# Reading a minibinder's interface with a transglycosylase

A loop tryptophan stands out at this site on the target, a transglycosylase from Caudoviricetes, and several side chains of a 64-residue minibinder gather around it. All structures and effects on binding described here are computed predictions, not laboratory measurements.

Target sequence: MMEFDRNTAKALQESLNAAGFNCGTPDGIWGKNSQAALEASYKQYDIAWSGNKNVNDEFVTKTKKIAKDLQQTDDGGWLMSCMAFETGRTFSPTIQNGAGAQYFGLVQFGSMAMQDIGVTKAQLLAMTAVQQLDCVYKYFKPYTGKLYDLTSCYMRILWPVGVTKPNSYVMWDKNIPSQAKAYEQNRGLDVDKDGKITRAEVGTTIWKIYGEGLLIKNRKKIA

Starting binder: MPRGFRGLTPEELREQVRSFAEKNPPTNDEFIVFLTMALDDAESAGDPELAEAARQLLAEVRSR

Backbone model:
């Protein structure tokens, strides 16, 4: 089941309609007509984010293979959306975290992630985006079979203890003193501004990125 | 990506660990994942005092 918020769903319905895939009235309710239109669109347009100017066919093909090898049920669009979010839609294999922290590349690899997958920072930063997808696979591989939705994929990057938790799981609460600094560092994920960041709210954010990537303008035409 | 441990003192990290353990205690594997995130943030921020605190806590969990 798609988990688009109403505004994201409406924008996607409008995009699909404009391309001739008839969702009916773009009311922001993602129903069977919207889903059928999206599925039909895959005959002419590749997966989410496949039309990004920094993404080529080899990158898309390799991402699809990785999703399959991880036993994900999607066609690679979840991983594409996670990488779009982590790189600010640049898909740069060398992009550093904006605050100067030592996190780099397609999923913002930190020092422990680099150690676990067996690469140095210098090796990572020397890779093309397509080469770095080998590192992306190794990064997710321990979670094979556990990445059962888009939110669980992004939780592997953000907060791995949350991968298998229910959407009600509270990650940070600003009113708990020991969590206040973590809350402030992540406050952009507090969608309803109630001072708590839940797995559901993280899901809302990453579902917006996926919906954006599914807009026809962000997909490569294949037929 | 940074996970919110940046700028914690060692005592603040220990308080986060106690909060994480509250009510429904995590498994040792979950503690290892939690503390690995903290170590990742500390090393990525160049904070050796926090990194050492995270390593000490990891050693404690692994010795159980």
């Amino acid at each position: 089941m798609m988990e688009f918020d109403r505004n994201t769903a409406k924008a996607l319905q409008e995009s699909l309609n404009a391309a001739g895939f008839n969702c009916g009235t773009p009311d922001g309710i993602w129903g069977k007509n919207s889903q059928a239109a999206l599925e039909a669109s895959y005959k002419q347009y590749d997966i989410a984010w496949s039309g990004n100017k920094n993404v080529n066919d080899e990158f898309v093909t390799k991402t699809k293979k990785i999703a399959k090898d991880l036993q994900q049920t999607d066609d690679g669009g979840w991983l594409m959306s996670c990488m779009a979010f982590e790189t600010g839609r640049t898909f740069s294999p060398t992009i550093q975290n904006g605050a100067g922290a030592q996190y780099f590349g397609l999923v913002q690899f930190g020092s422990m992630a680099m150690q676990d997958i067996g690469v140095t920072k210098a090796q990572l930063l020397a890779m093309t985006a397509v080469q770095q997808l080998d590192c992306v696979y190794k990064y997710f591989k321990p979670y094979t079979g556990k990445l059962y939705d888009l939110t669980s994929c992004y939780m592997r990057i953000l907060w791995p203890v949350g991968v298998t938790k229910p959407n009600s799981y509270v990650m940070w609460d600003k009113n708990i003193p020991s969590q206040a600094k973590a809350y402030e560092q992540n406050r952009g994920l507090d969608v309803d501004k109630d001072g708590k960041i839940t797995r559901a709210e993280v899901g809302t954010t990453i579902w917006k990125i996926y919906g954006e990537g599914l807009l026809i303008k962000n997909r490569k035409k294949i037929a | 990506m940074p996970r919110g441990f940046r700028g914690l003192t060692p005592e603040e990290l220990r308080e986060q660990v106690r909060s994480f353990a509250e009510k429904n205690p995590p498994t040792n594997d979950e503690f290892i994942v939690f503390l690995t995130m903290a170590l990742d943030d500390a090393e990525s921020a160049g904070d050796p005092e926090l990194a050492e605190a995270a390593r000490q806590l990891l050693a404690e969990v692994r010795s159980r």

That tryptophan, Trp159, forms a nonpolar patch with the target's Pro160 and Val161. The binder's second helix covers this patch and extends to the target's Tyr103 and Met112, while its first helix lies near the target's Ser178. Each candidate is made from, and compared with, the working design, meaning the best so far.

## 1. S44L

Say we put S44L into the binder: gain, loss, or no real change in binding?

Result: A large predicted loss. Ser44, in the binder's second helix, hydrogen-bonds to the backbone of target Gln102 and rests against Tyr103. With leucine, no reliable binding arrangement emerges, perhaps because it is bulkier and lacks the hydroxyl.

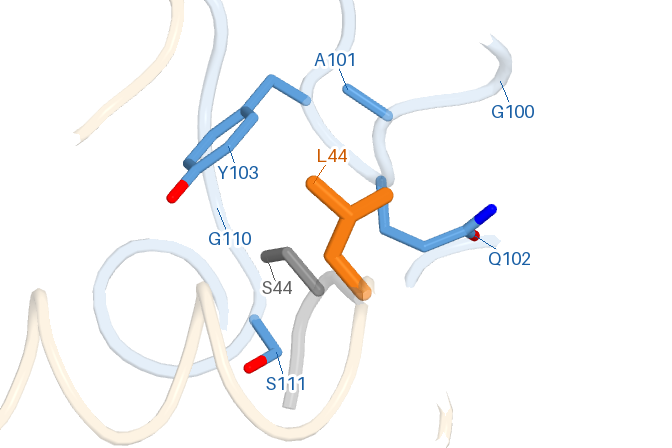
S44L near target Gln102 and Tyr103, with the old side chain gray, the new one orange and target residues blue. Here and below, any dashes link polar atoms that lie close in one sampled model; the description keeps to bonds found in a majority of the models.

## 2. L8K+F20Y+D40H

Would L8K+F20Y+D40H be considered an affinity-maturing change?

Result: No, it sharply erodes predicted affinity. Binder Leu8 and Phe20 touch target Lys181 and Val161, respectively, and binder Asp40 hydrogen-bonds to target Ser111 and Met112. The candidate cannot be placed with confidence, and no single substitution can be blamed.

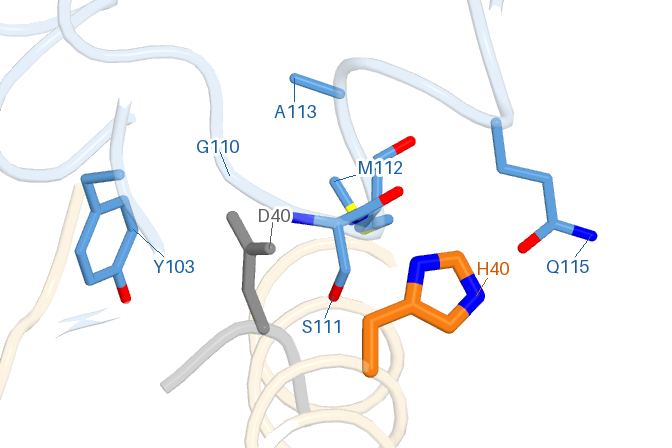
D40H beside target Tyr103, Ser111 and Met112.

## 3. D40N

Is D40N favourable or unfavourable for binding?

Result: Strongly unfavourable, as modelled. Binder Asp40 meets the backbone of target Ser111 and Met112 at the start of a helix, where free NH groups typically welcome a negative charge. Asparagine is similar in size but neutral, which may explain why the complex becomes uncertain.

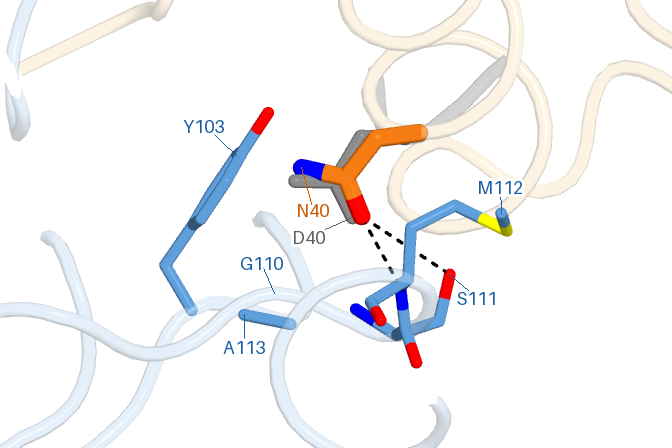
D40N beside target Gly110, Ser111 and Met112.

## 4. D40E

Does D40E improve complementarity at the interface?

Result: Yes, predicted binding improves. Glutamate gives up the hydrogen bond to the side chain of target Ser111, but keeps those to the Ser111 and Met112 backbone and adds the backbone of Ala113. Its extra methylene probably lets the charge cap the helix more fully. D40E enters the working design.

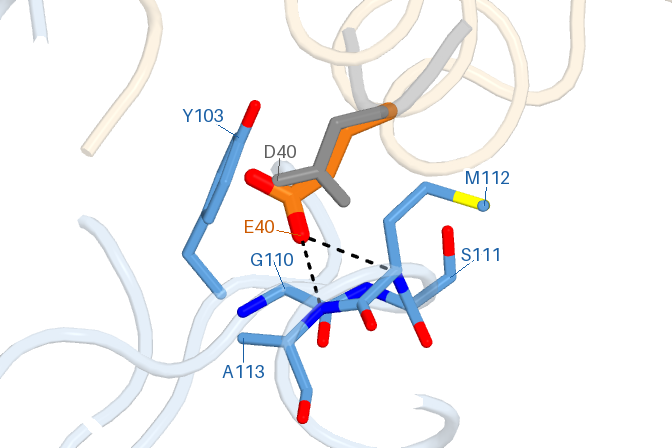
D40E with target Ser111, Met112 and Ala113.

## 5. E15A

Could E15A weaken the interaction with the target?

Result: Unlikely; binding is predicted to stay similar. Glutamate and alanine at this first-helix position both only graze target Ser178, so there seems little to lose. The working design keeps Glu15.

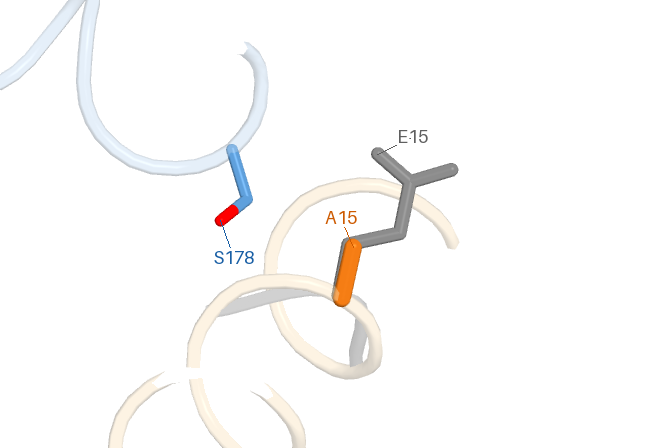
E15A near target Ser178.

## 6. S19T

Say we introduce S19T: gain, loss, or no real change?

Result: A predicted gain. In the working design, Ser19 merely brushes target Ile176, Ser178 and Gln179. Threonine hydrogen-bonds to Ser178 and settles against Gln179, its methyl group plausibly adding contact and orienting the hydroxyl. S19T is carried forward.

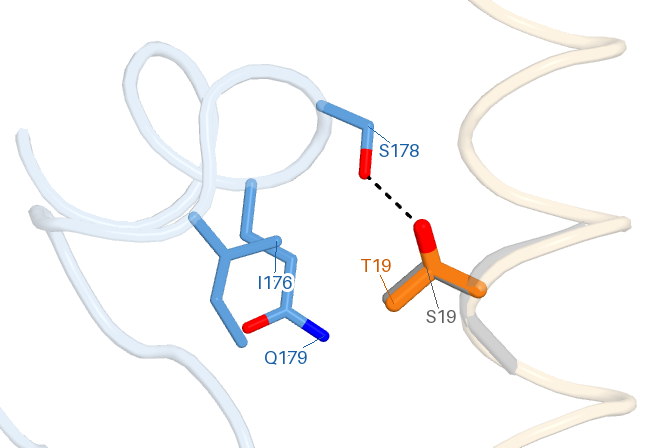
S19T with target Ile176, Ser178 and Gln179.

## 7. K23Q+M37R+E40D

Would K23Q+M37R+E40D mature affinity?

Result: No, computed affinity falls. Binder position 23 stays peripheral. The new Arg37 hydrogen-bonds to the backbone of target Ile157 and Leu158, but loses methionine's contact with Val161 and brings a positive charge near Arg156. Binder Asp40 loses target Tyr103 and Ala113. Undoing D40E probably contributes, though the effects are not separated.

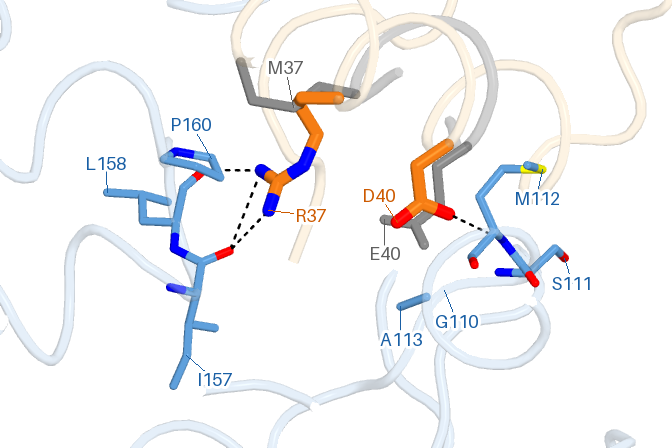
E40D and M37R with target Met112, Ala113, Ile157 and Leu158.

## 8. F5I+E40F+E43D

Is F5I+E40F+E43D favourable or unfavourable?

Result: Very unfavourable in the prediction, with no dependable complex. Beforehand, binder Phe5 leans on target Trp159 and binder Glu43 hydrogen-bonds to target Ser111. Phenylalanine at binder position 40 cannot cap a helix as glutamate does, making it a plausible cause, though any of the substitutions could matter.

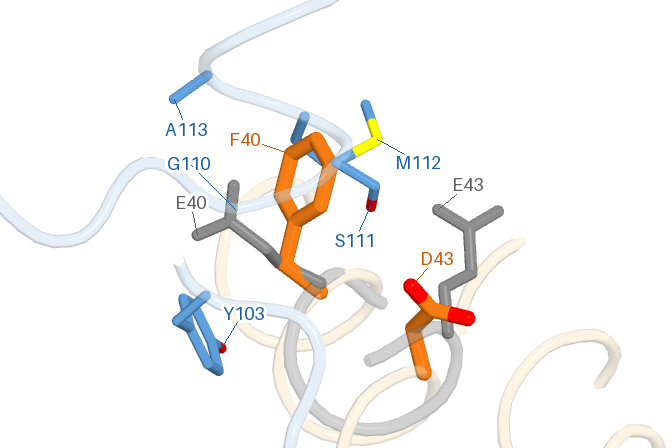
E40F and E43D overlaid on the earlier design's pose, near target Ser111 and Met112.

## 9. Q16M

Does Q16M improve the fit to the target?

Result: No, modelled binding worsens greatly. Methionine still touches target Ser178 but loses glutamine's hydrogen bond to its backbone. Farther away, binder Ser44 loses a hydrogen bond to the backbone of target Gln102. These changes may contribute, but do not clearly explain so large a drop.

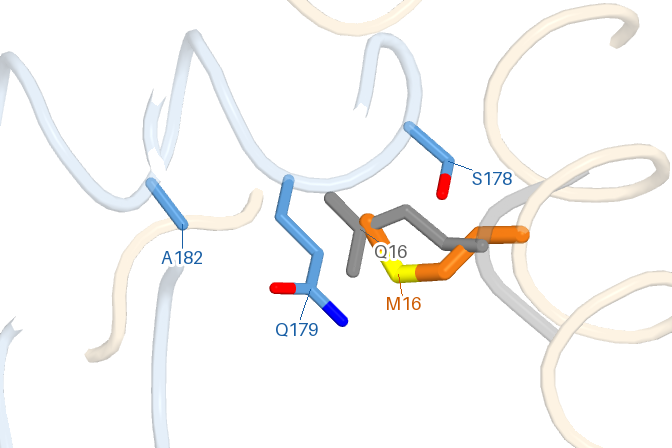
Q16M near target Ser178, Gln179 and Ala182.

## 10. T19E+E43S+S44F

Could T19E+E43S+S44F weaken the interaction?

Result: Yes, it is expected to weaken it severely. Binder Thr19, Glu43 and Ser44 hydrogen-bond to target Ser178, Ser111 and Gln102, respectively, and replacing them leaves no convincing placement. Bulk at position 44 is again a suspect, although it is not isolated here.

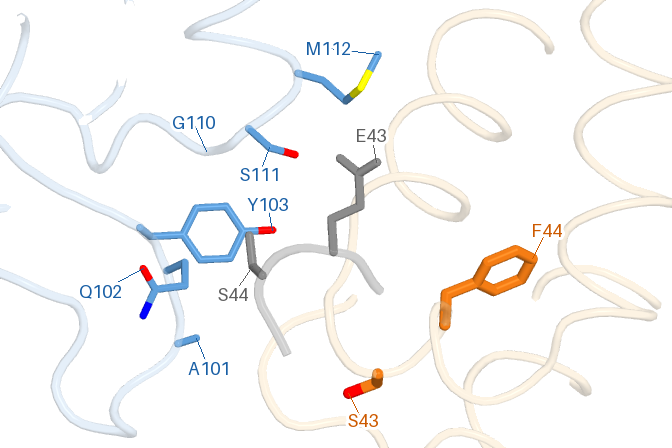
S44F and E43S superimposed on the earlier design's pose, beside target Gln102, Tyr103 and Ser111.

## 11. L39E

Say the binder carries L39E: gain, loss, or no real change?

Result: A computed loss. Both side chains contact target Met112, but a carboxylate is presumably a poorer partner than leucine for nonpolar methionine. Binder Glu43 also loses its close packing against target Ser111.

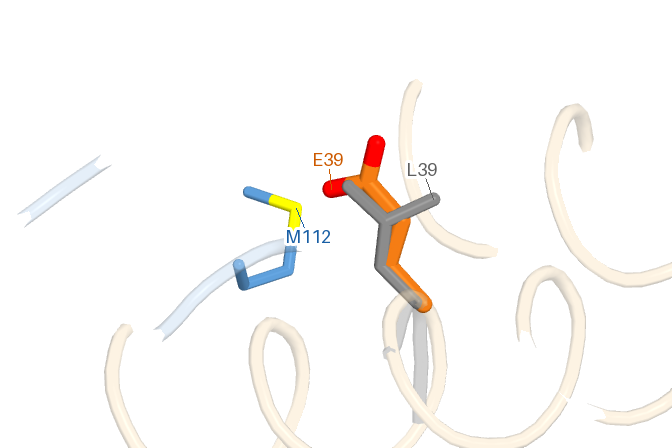
L39E beside target Met112.

## 12. R6W+E12D+E40Q

Would R6W+E12D+E40Q count as affinity-maturing?

Result: No, predicted affinity drops steeply. Binder Trp6 adds contact with target Ala99 and Ala101, and binder Asp12 preserves the salt bridge to target Lys181. However, the neutral Gln40 loses the backbone bond to target Ser111, and binder Arg3 loses those to target Ile157 and Leu158. Lost charge and hydrogen bonds may together outweigh the added contact.

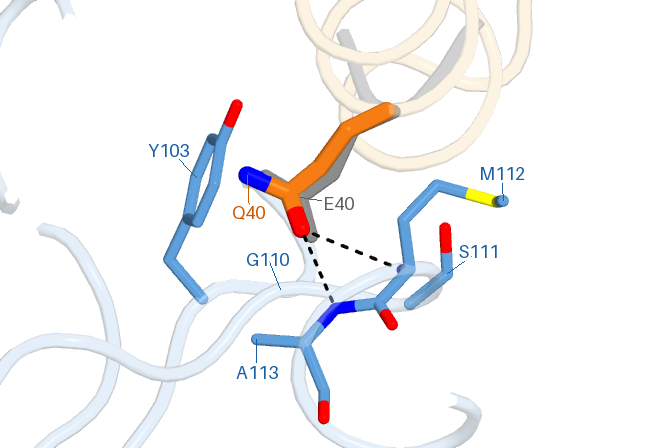
E40Q with target Ser111, Met112 and Ala113.

## 13. P2F+T36I+E40D

Is P2F+T36I+E40D favourable or unfavourable?

Result: Markedly unfavourable, as computed. Binder Phe2 touches target Ala101 in place of Asn97, while binder Ile36 stays against target Met112. The shorter Asp40 again misses target Tyr103 and Ala113, but each substitution's share of the loss is unknown.

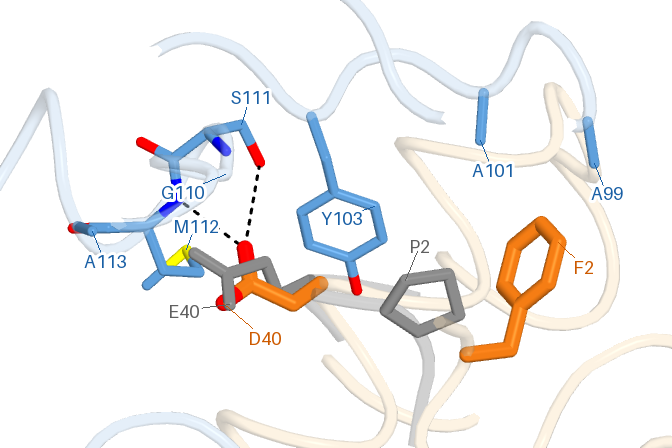
E40D and P2F with target Ala101, Tyr103 and Met112.

## 14. E15A+Q16M+P25D

Does E15A+Q16M+P25D improve complementarity?

Result: Yes, modelled binding improves, and all three substitutions join the working design. Binder Ala15 remains marginal, and Met16 trades its predecessor's hydrogen bond for faint contacts with target Trp159, Trp172, Ser178 and Ala182. Binder Asp25, like the proline, makes no lasting contact, but neighbouring Asn24 gains a hydrogen bond to target Tyr169.

Since E15A alone looks neutral and Q16M alone harmful, removing proline may let the loop adjust. P25D is not tried alone, however, so the gain belongs to the combination.

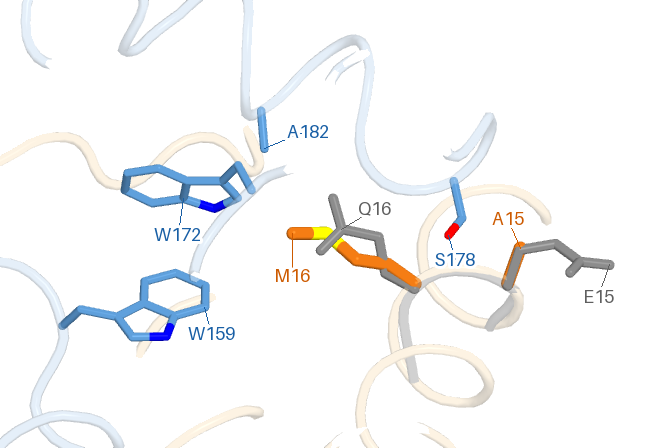
Q16M and E15A near target Trp159, Trp172, Ser178 and Ala182.

## 15. F20A

Could F20A weaken the interaction?

Result: Yes, a large weakening is predicted, and the binder's placement becomes unreliable. Its Phe20 lies against target Val161. Alanine probably leaves a gap at this nonpolar patch and may also loosen the binder's own fold.

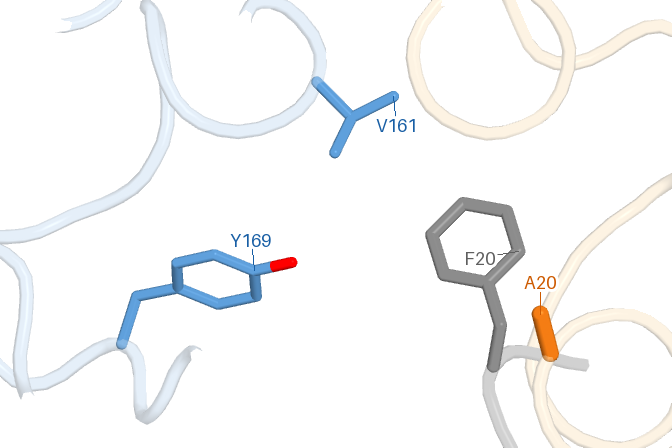
F20A laid onto the earlier design's pose, near target Val161 and Tyr169.

## 16. E40N

Say we make E40N: gain, loss, or no real change?

Result: A predicted loss. Asparagine still bonds to the backbone of target Ser111 and Met112, but no longer reaches Ala113 or Tyr103. Binder Met1 also loses hydrogen bonds to target Tyr103 and Gln108. A shorter, uncharged side chain again appears to be a poorer helix cap.

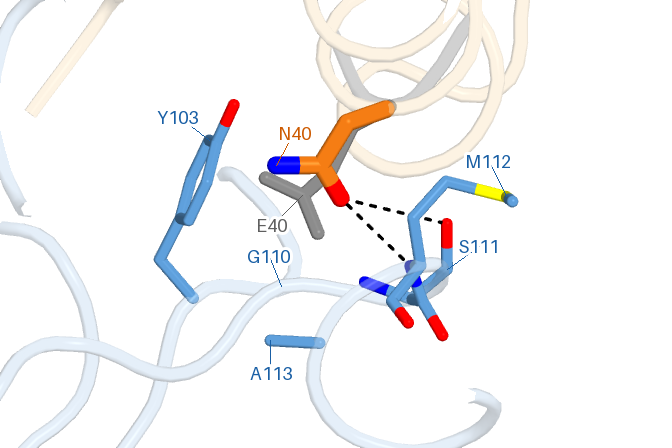
E40N with target Tyr103, Ser111, Met112 and Ala113.

## Which design comes out best?

Candidate 14 does. It carries E15A+Q16M+S19T+P25D+D40E and is predicted to be far better than the start, with a confidently modelled interface.

Final binder: MPRGFRGLTPEELRAMVRTFAEKNDPTNDEFIVFLTMALEDAESAGDPELAEAARQLLAEVRSR

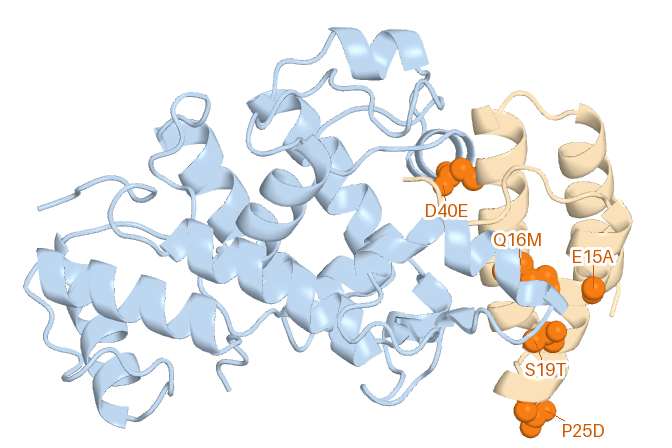
The whole final complex, with the target pale blue, the binder pale orange and side chains that differ from the start as orange spheres.

## What does this target want from a binder?

The predictions favour glutamate at binder position 40, apparently for both its charge and its reach to the backbone of target Ser111, Met112 and Ala113. Aspartate serves less well, and asparagine falls below either. They also favour threonine at position 19, facing target Ser178, and serine over bulky nonpolar residues at 44.

Nonpolar surfaces appear to want nonpolar partners: binder Phe20 against target Val161, and binder Leu39 against target Met112. Binder Phe5, Phe34 and Met37 surround target Trp159, though none is tested alone. Met16 is favoured only alongside Ala15 and Asp25 in the binder.

On these predictions, avoid shortening or neutralising binder position 40, crowding 44, trimming 20 or placing an acid at 39.